Nanobody substitutions against an allene oxide cyclase barrel-like protein

The target is an allene oxide cyclase barrel-like domain-containing protein from Actinomycetes.

Target sequence: MRRQTLLLRFEPRATPPTDDPPTFDVTSGPGTVTLLEGDEDGVPTSARYASHVTMTGEDTFEETGEITFDGGSFTLSTPIPGVMQEFPESGMVLGAVTWRVQGSGRFSGASGLVSSNFAFQTDGSGAIEEQVARIVLP

Starting nanobody sequence: EVQLVESGGGVVQPGGSLRLSCAASGFTVGHSDMAWYRQAAGIERELIASILPDGSINYVDSVKGRFTISRDNSENTMYLQMNSLRAEDTGLYYCARKDVLNPKKVYWGQGTLVTVSS

Predicted complex (target, then binder):
Amino acid sequence: MRRQTLLLRFEPRATPPTDDPPTFDVTSGPGTVTLLEGDEDGVPTSARYASHVTMTGEDTFEETGEITFDGGSFTLSTPIPGVMQEFPESGMVLGAVTWRVQGSGRFSGASGLVSSNFAFQTDGSGAIEEQVARIVLP
Amino acid sequence: EVQLVESGGGVVQPGGSLRLSCAASGFTVGHSDMAWYRQAAGIERELIASILPDGSINYVDSVKGRFTISRDNSENTMYLQMNSLRAEDTGLYYCARKDVLNPKKVYWGQGTLVTVSS
């Protein structure tokens, strides 16, 4: 088994929340992919992602979605709720979440965990997200 | 703490004008979905004007052309300029801020009374 640790950086966009329960559609891309450690073979240089976020409490959420690379993808889900919090004085939402991922296409048989940390301005003027993915590959 | 304080209500003759203010603290007016509502006696609160972070403005038909919503981000304050006032404009006027993560959650001010009478 091979290992790769990837840093993915995105500028995501989210739709306004729906009503009950509050949900968001999130998209981003293209983002950058950087190998931080592990096997260099087959490391992509860019990615896109799309996800669906459902609030499960005042500041907790579940998420499902997909990270897409050239010729392959990872599906993602939340094994434990993520957290997201508004900071109204600064006009910011900050958050963090862990994803379990499974690979498809050129990444078939790959799996791992991803930690995502993100911030966005509530007026839509900017967003950043860093993801650290630790992947095990056949 | 999110707080909203309305001011500027009072008694005015039909055809007159008033300017309402909504002083905000604990959040940034320019980054928030902001609105004015009014409530006549015995009636549910009704949305009358809204302003979004991107500057988009909406009015209900009954106030279009007479009322103007605006904001001053340097003073963190929202305004409602009310012209050509009519007896049916009488009521309590509330400013409101919609929560970013839960659209059903609304923060309200205490209201300011507007009375249009001769």

Every structure and every effect on binding described here is computed, not measured.

The first mutant, F27V/P103R, is expected to reduce affinity relative to its parent, the starting nanobody. It trims an aromatic ring in CDR1 and replaces a rigid CDR3 proline with a flexible, positively charged side chain. Neither parent nor mutant can be placed reliably on the target, so contacts cannot explain the result.

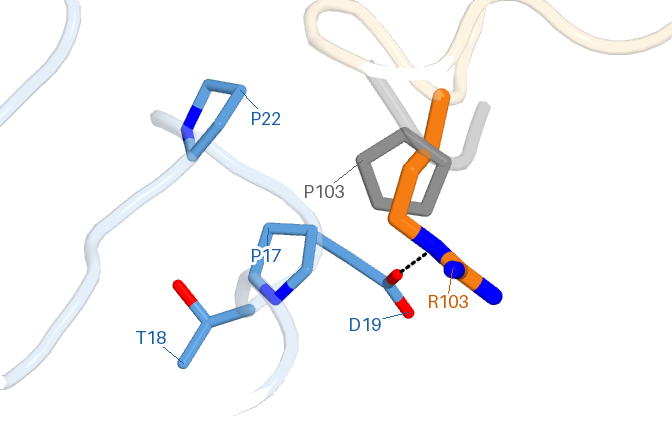
P103R is shown with target Pro17, Asp19 and Pro22, with the old side chain in gray, the new one in orange and target residues in blue. Throughout, dashed lines are the polar contacts of just the one model drawn; the text counts only contacts that most of the models share.

N102Q/P103L, also made from the starting sequence, is expected to reduce affinity. It lengthens an amide side chain in CDR3 and exchanges the neighboring proline for leucine. The binding mode remains uncertain. Both mutants so far remove Pro103, which may help shape the loop, but neither tests it alone.

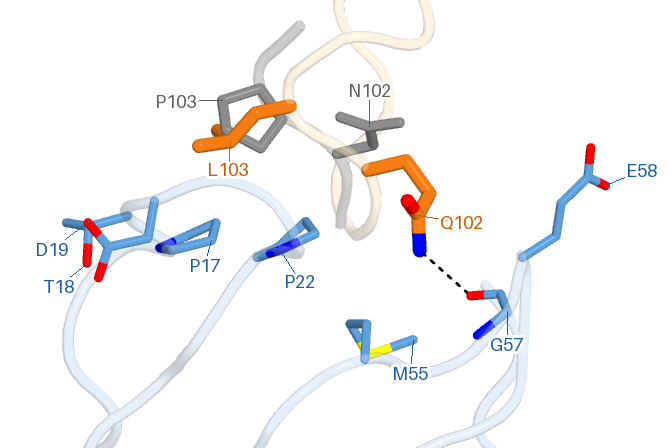
N102Q/P103L is shown with target Pro17, Asp19, Pro22, Met55 and Glu58.

With R97S/L101I, the expectation is reduced affinity. CDR3 loses a positive charge and gains a side chain that branches closer to the backbone. There is still no dependable model of the complex to apportion the effect, and the starting sequence remains the parent.

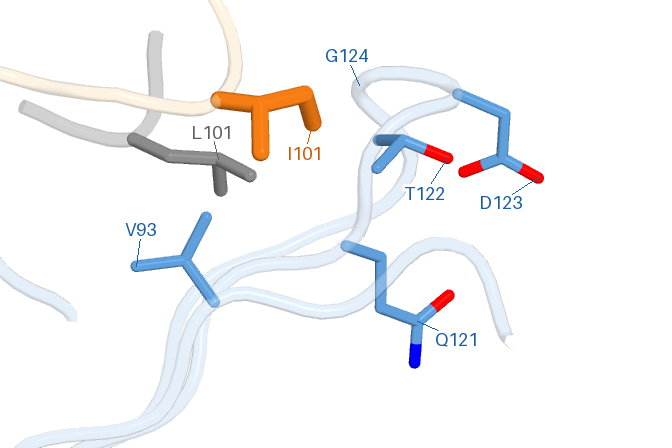
L101I is shown with target Val93, Gln121, Thr122 and Asp123, with the old binder overlaid on the new pose.

G26K, in CDR1, is expected to enhance affinity and becomes the parent. The nanobody now takes up a defined position, although its Lys26 only grazes target Pro88 and Glu89. A positive charge may suit this acidic loop, or replacing glycine may restrain CDR1, but so light a contact does not settle the cause.

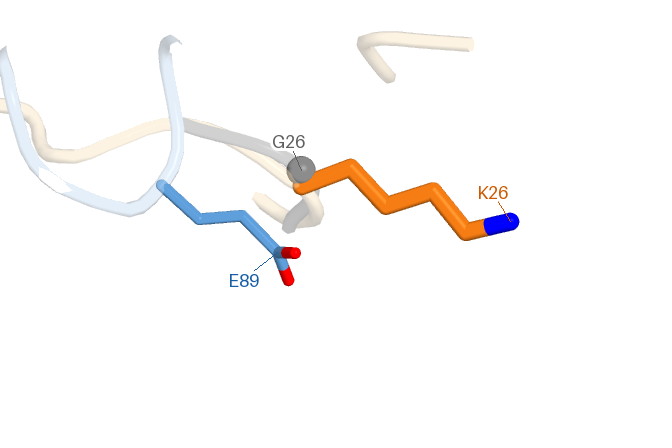
G26K is shown beside target Glu89.

On this background, H31G/V100A is expected to enhance affinity. In the parent, His31 of CDR1 lies against target Gly91, Gln121 and Asp123 and hydrogen bonds to Gln121 and the Gly91 backbone. Gly31 keeps only the bond from its own backbone to target Thr122. In CDR3, Ala100 retains the valine's contact with target Glu86 but no longer reaches Thr122. Elsewhere, binder Thr28 loses a hydrogen bond to the backbone of target Glu89, while binder Leu101 gains packing against target Gln85 and Val93. Smaller side chains may let CDR3 sit better on the target's strands, though neither substitution can be credited alone. Both are carried forward.

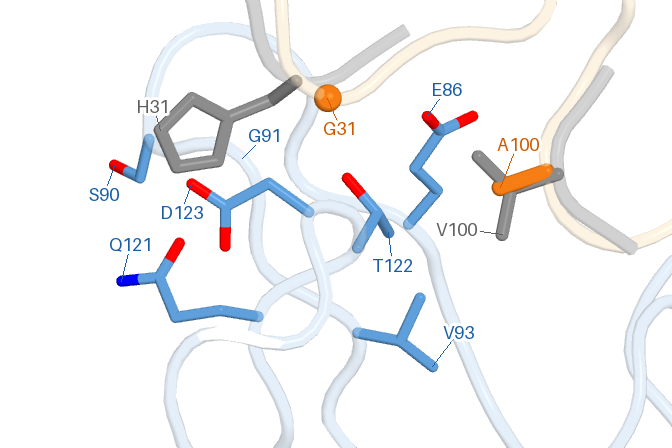
H31G/V100A is shown with target Glu86, Gly91, Val93, Gln121, Thr122 and Asp123.

L101Y is expected to reduce affinity sharply. The parent's Leu101 rests on target Met84, Gln85 and Val93, a largely nonpolar patch that suits an aliphatic side chain. With tyrosine, the complex can no longer be modelled with confidence. Its longer, rigid ring and polar tip may fit this patch poorly, and the parent keeps leucine.

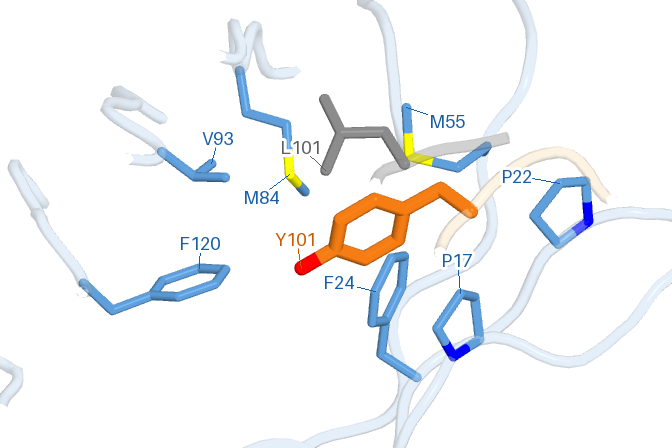
L101Y is overlaid on the parent's pose, with target Phe24, Met55, Met84, Val93 and Phe120.

In CDR2, P53Y is expected to reduce affinity. Proline and tyrosine both lie against target Asp123, so the larger ring finds no new partner. The contacts do not explain the loss, although proline's restraint on the loop may matter. Pro53 stays.

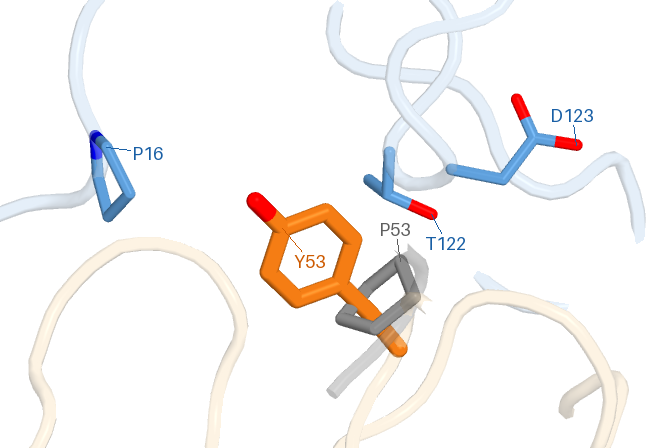
P53Y is shown with target Pro16, Thr122 and Asp123.

For L52R/L101Y, reduced affinity is expected. Binder Leu52 has no consistent partner, whereas Arg52 reaches target Pro16. Tyr101 keeps the leucine's contacts with target Met84 and Val93, loses Gln85, and adds Phe24, Met55, Glu86 and Asp59, the last with a hydrogen bond. The backbone of binder Ala100 also gains a hydrogen bond to target Glu86. A broader set of contacts need not mean a better fit, perhaps because accommodating the ring has a cost of its own. Neither substitution is kept.

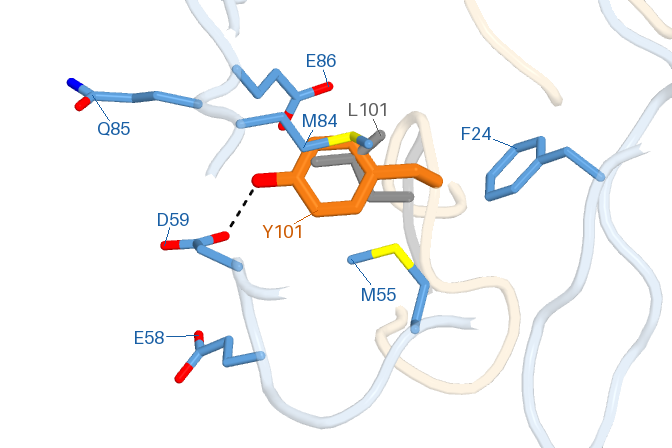
L101Y is shown with target Phe24, Met55, Asp59, Met84 and Glu86.

The pair D33Y/L101Y is expected to reduce affinity. Binder Tyr33 meets target Pro17, where aspartate had no lasting contact, and Tyr101 lies among target Ala14, Phe24, Met84, Val93 and Phe120, again leaving Gln85. Binder Arg97 picks up target Pro88, binder Asn102 picks up target Met55, and binder Ala100 shifts from target Glu86 to Thr122. Meanwhile, the backbone hydrogen bonds from binder Thr28 to target Pro88 and from binder Gly31 to target Thr122 disappear. The new packing seems to come at the expense of CDR1's anchoring, and the parent is unchanged.

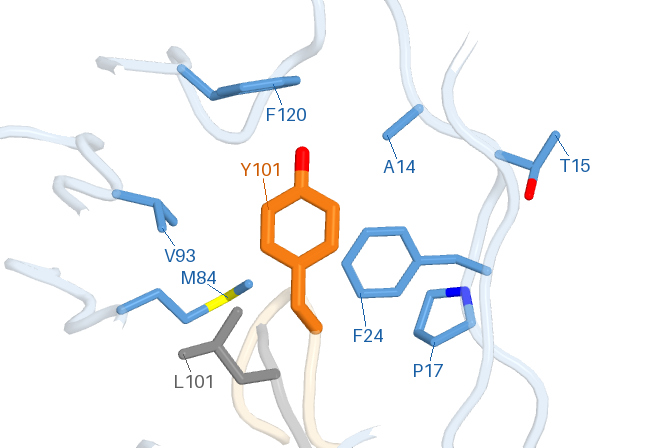
L101Y is shown with target Ala14, Phe24, Met84, Val93 and Phe120.

R97H is expected to reduce affinity greatly. The parent's Arg97 forms a salt bridge with target Glu86, while the mutant has no well-defined binding mode. Histidine is shorter and mostly uncharged at neutral pH, so it probably supplies neither the reach nor the charge for this pairing. Arg97 is retained.

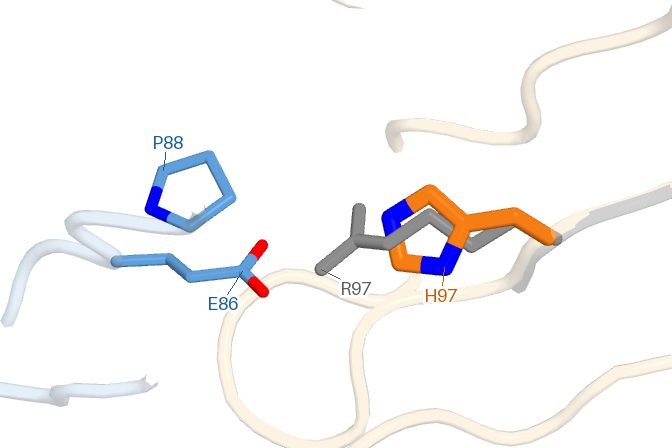
R97H is overlaid on the parent's pose, with target Glu86 and Pro88.

T28L/L52R is expected to enhance affinity and becomes the parent. Binder Leu28 preserves the backbone-to-backbone hydrogen bond with target Pro88 and adds packing against Ser90 and Gly91, small residues that leave room for a longer nonpolar side chain. Binder position 52 makes no persistent contact as either leucine or arginine. The contacts point to Leu28 as the likelier contributor, but it is not tested alone, and arginine could act through longer-range attraction to the acidic target.

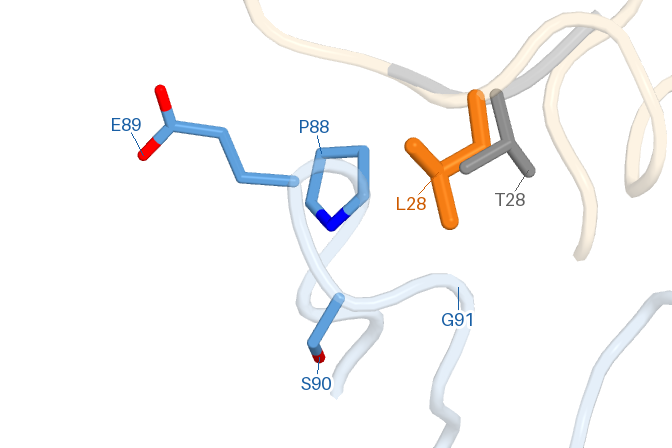
T28L is shown with target Pro88, Glu89, Ser90 and Gly91.

From L101I/N102D, a large reduction in affinity is expected. In the parent, Leu101 covers target Met84, Gln85 and Val93, and Asn102 leans on target Pro22. The mutant cannot be positioned reliably. Isoleucine's branching may spoil the fit, and aspartate brings negative charge toward a target loop containing Asp19 and Asp20. The two effects cannot be separated, and both substitutions are dropped.

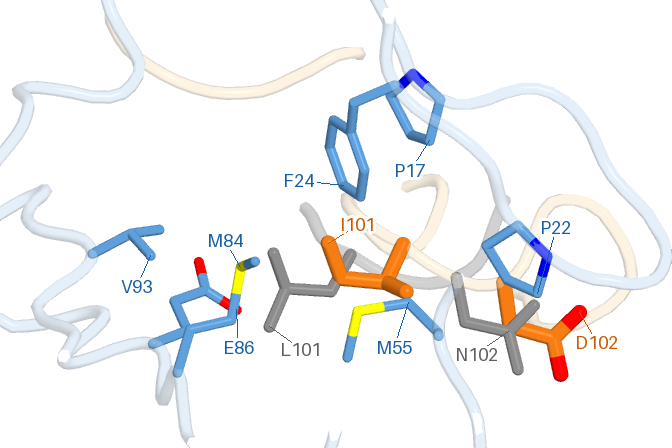
L101I/N102D is overlaid on the parent's pose, with target Pro22, Phe24, Met84 and Val93.

L101Y, now made in the parent carrying Leu28 and Arg52, is again expected to reduce affinity sharply. This time the tyrosine can be placed: it touches target Phe24, Met55, Asp59, Met84 and Val93 and hydrogen bonds to Asp59. As in the other modelled tyrosine complexes, the leucine's contact with target Gln85 is missing. These contacts do not account for the size of the loss, but they suggest that shape matters more here than reach. Leu101 stays.

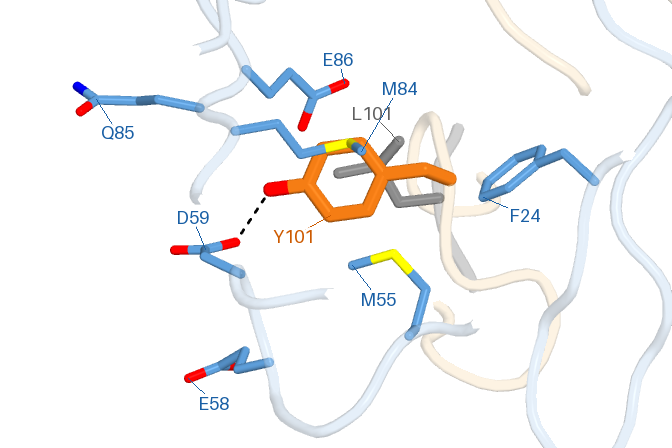
L101Y is shown with target Phe24, Met55, Asp59, Met84 and Gln85.

At the same position, L101S is expected to reduce affinity by a wide margin and is set aside. No trustworthy arrangement of the complex emerges. Small, polar serine presumably cannot cover target Met84, Gln85 and Val93 as leucine does. Together with the tyrosine mutants, this suggests a site that favors a nonpolar side chain of moderate size.

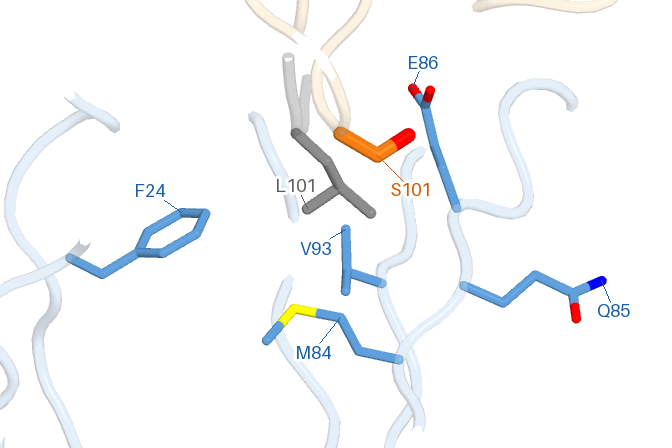
L101S is overlaid on the parent's pose, with target Phe24, Met84, Gln85 and Val93.

K104N is expected to leave affinity about the same. The parent's Lys104 lies against target Asp20 and forms a salt bridge with it, whereas Asn104 only brushes Asp19 and Asp20. This ion pair appears to contribute little, possibly because water competes for both charges on a target loop. The parent keeps its lysine.

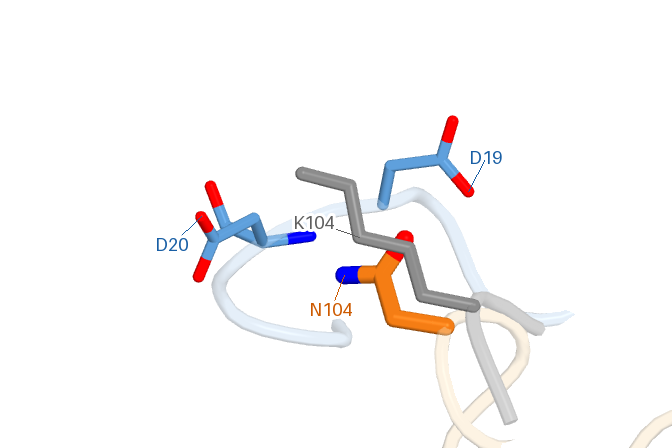
K104N is shown with target Asp19 and Asp20.

D99N is expected to enhance affinity and is kept. Binder Asp99 places a negative charge close to target Glu86, and Asn99 forms a hydrogen bond with that same residue. An amide is nearly the size of a carboxylate but is neutral and can donate a hydrogen bond, so the substitution probably turns repulsion into attraction with little change in shape.

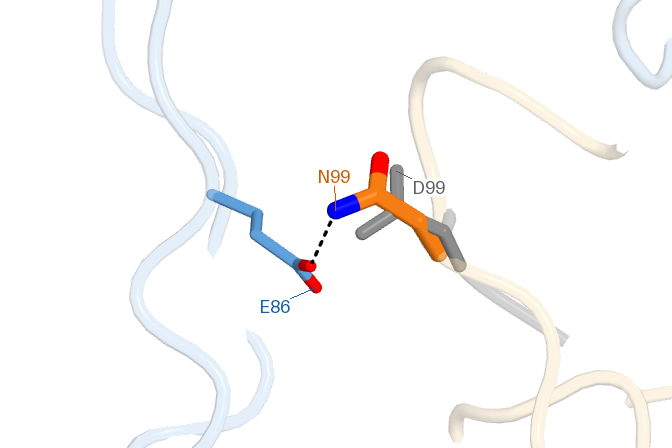
D99N is shown beside target Glu86.

The best design overall carries G26K/T28L/H31G/L52R/D99N/V100A. Together these substitutions are expected to enhance affinity greatly over the starting nanobody, and the interface is modelled with confidence.

Final nanobody sequence: EVQLVESGGGVVQPGGSLRLSCAASKFLVGGSDMAWYRQAAGIERELIASIRPDGSINYVDSVKGRFTISRDNSENTMYLQMNSLRAEDTGLYYCARKNALNPKKVYWGQGTLVTVSS

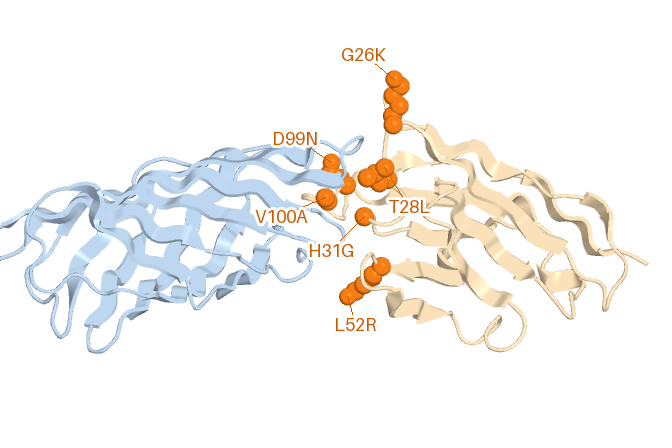
The final complex is shown with the target in pale blue, the binder in pale orange and the side chains that differ from the start as orange spheres.

The predictions favor a CDR3 that pairs a nonpolar anchor with polar partners for target Glu86. Binder Leu101 is the anchor, resting in the final model on target Phe24, Met84, Gln85 and Val93. Around Glu86, the favored binder residues are a long cation at 97, a neutral hydrogen bond donor at 99 and, less certainly, a small side chain at 100. Farther along, binder Asn102 and Pro103 meet target Pro22, with the proline also touching Pro17 and Asp19, and binder Lys105 forms an untested salt bridge with target Glu58.

In CDR1, the predictions favor keeping the backbone hydrogen bonds from position 28 to target Pro88 and from position 31 to target Thr122. Lysine is preferred to glycine at 26, while the support for Leu28 and Gly31 comes from paired substitutions. Binder Val2 and Phe27 add nonpolar contact with target Pro88, and binder Pro53 rests against target Asp123. The choices they disfavor in the binder are tyrosine or serine at 101, histidine at 97, tyrosine at 53 and a negative charge next to target Glu86.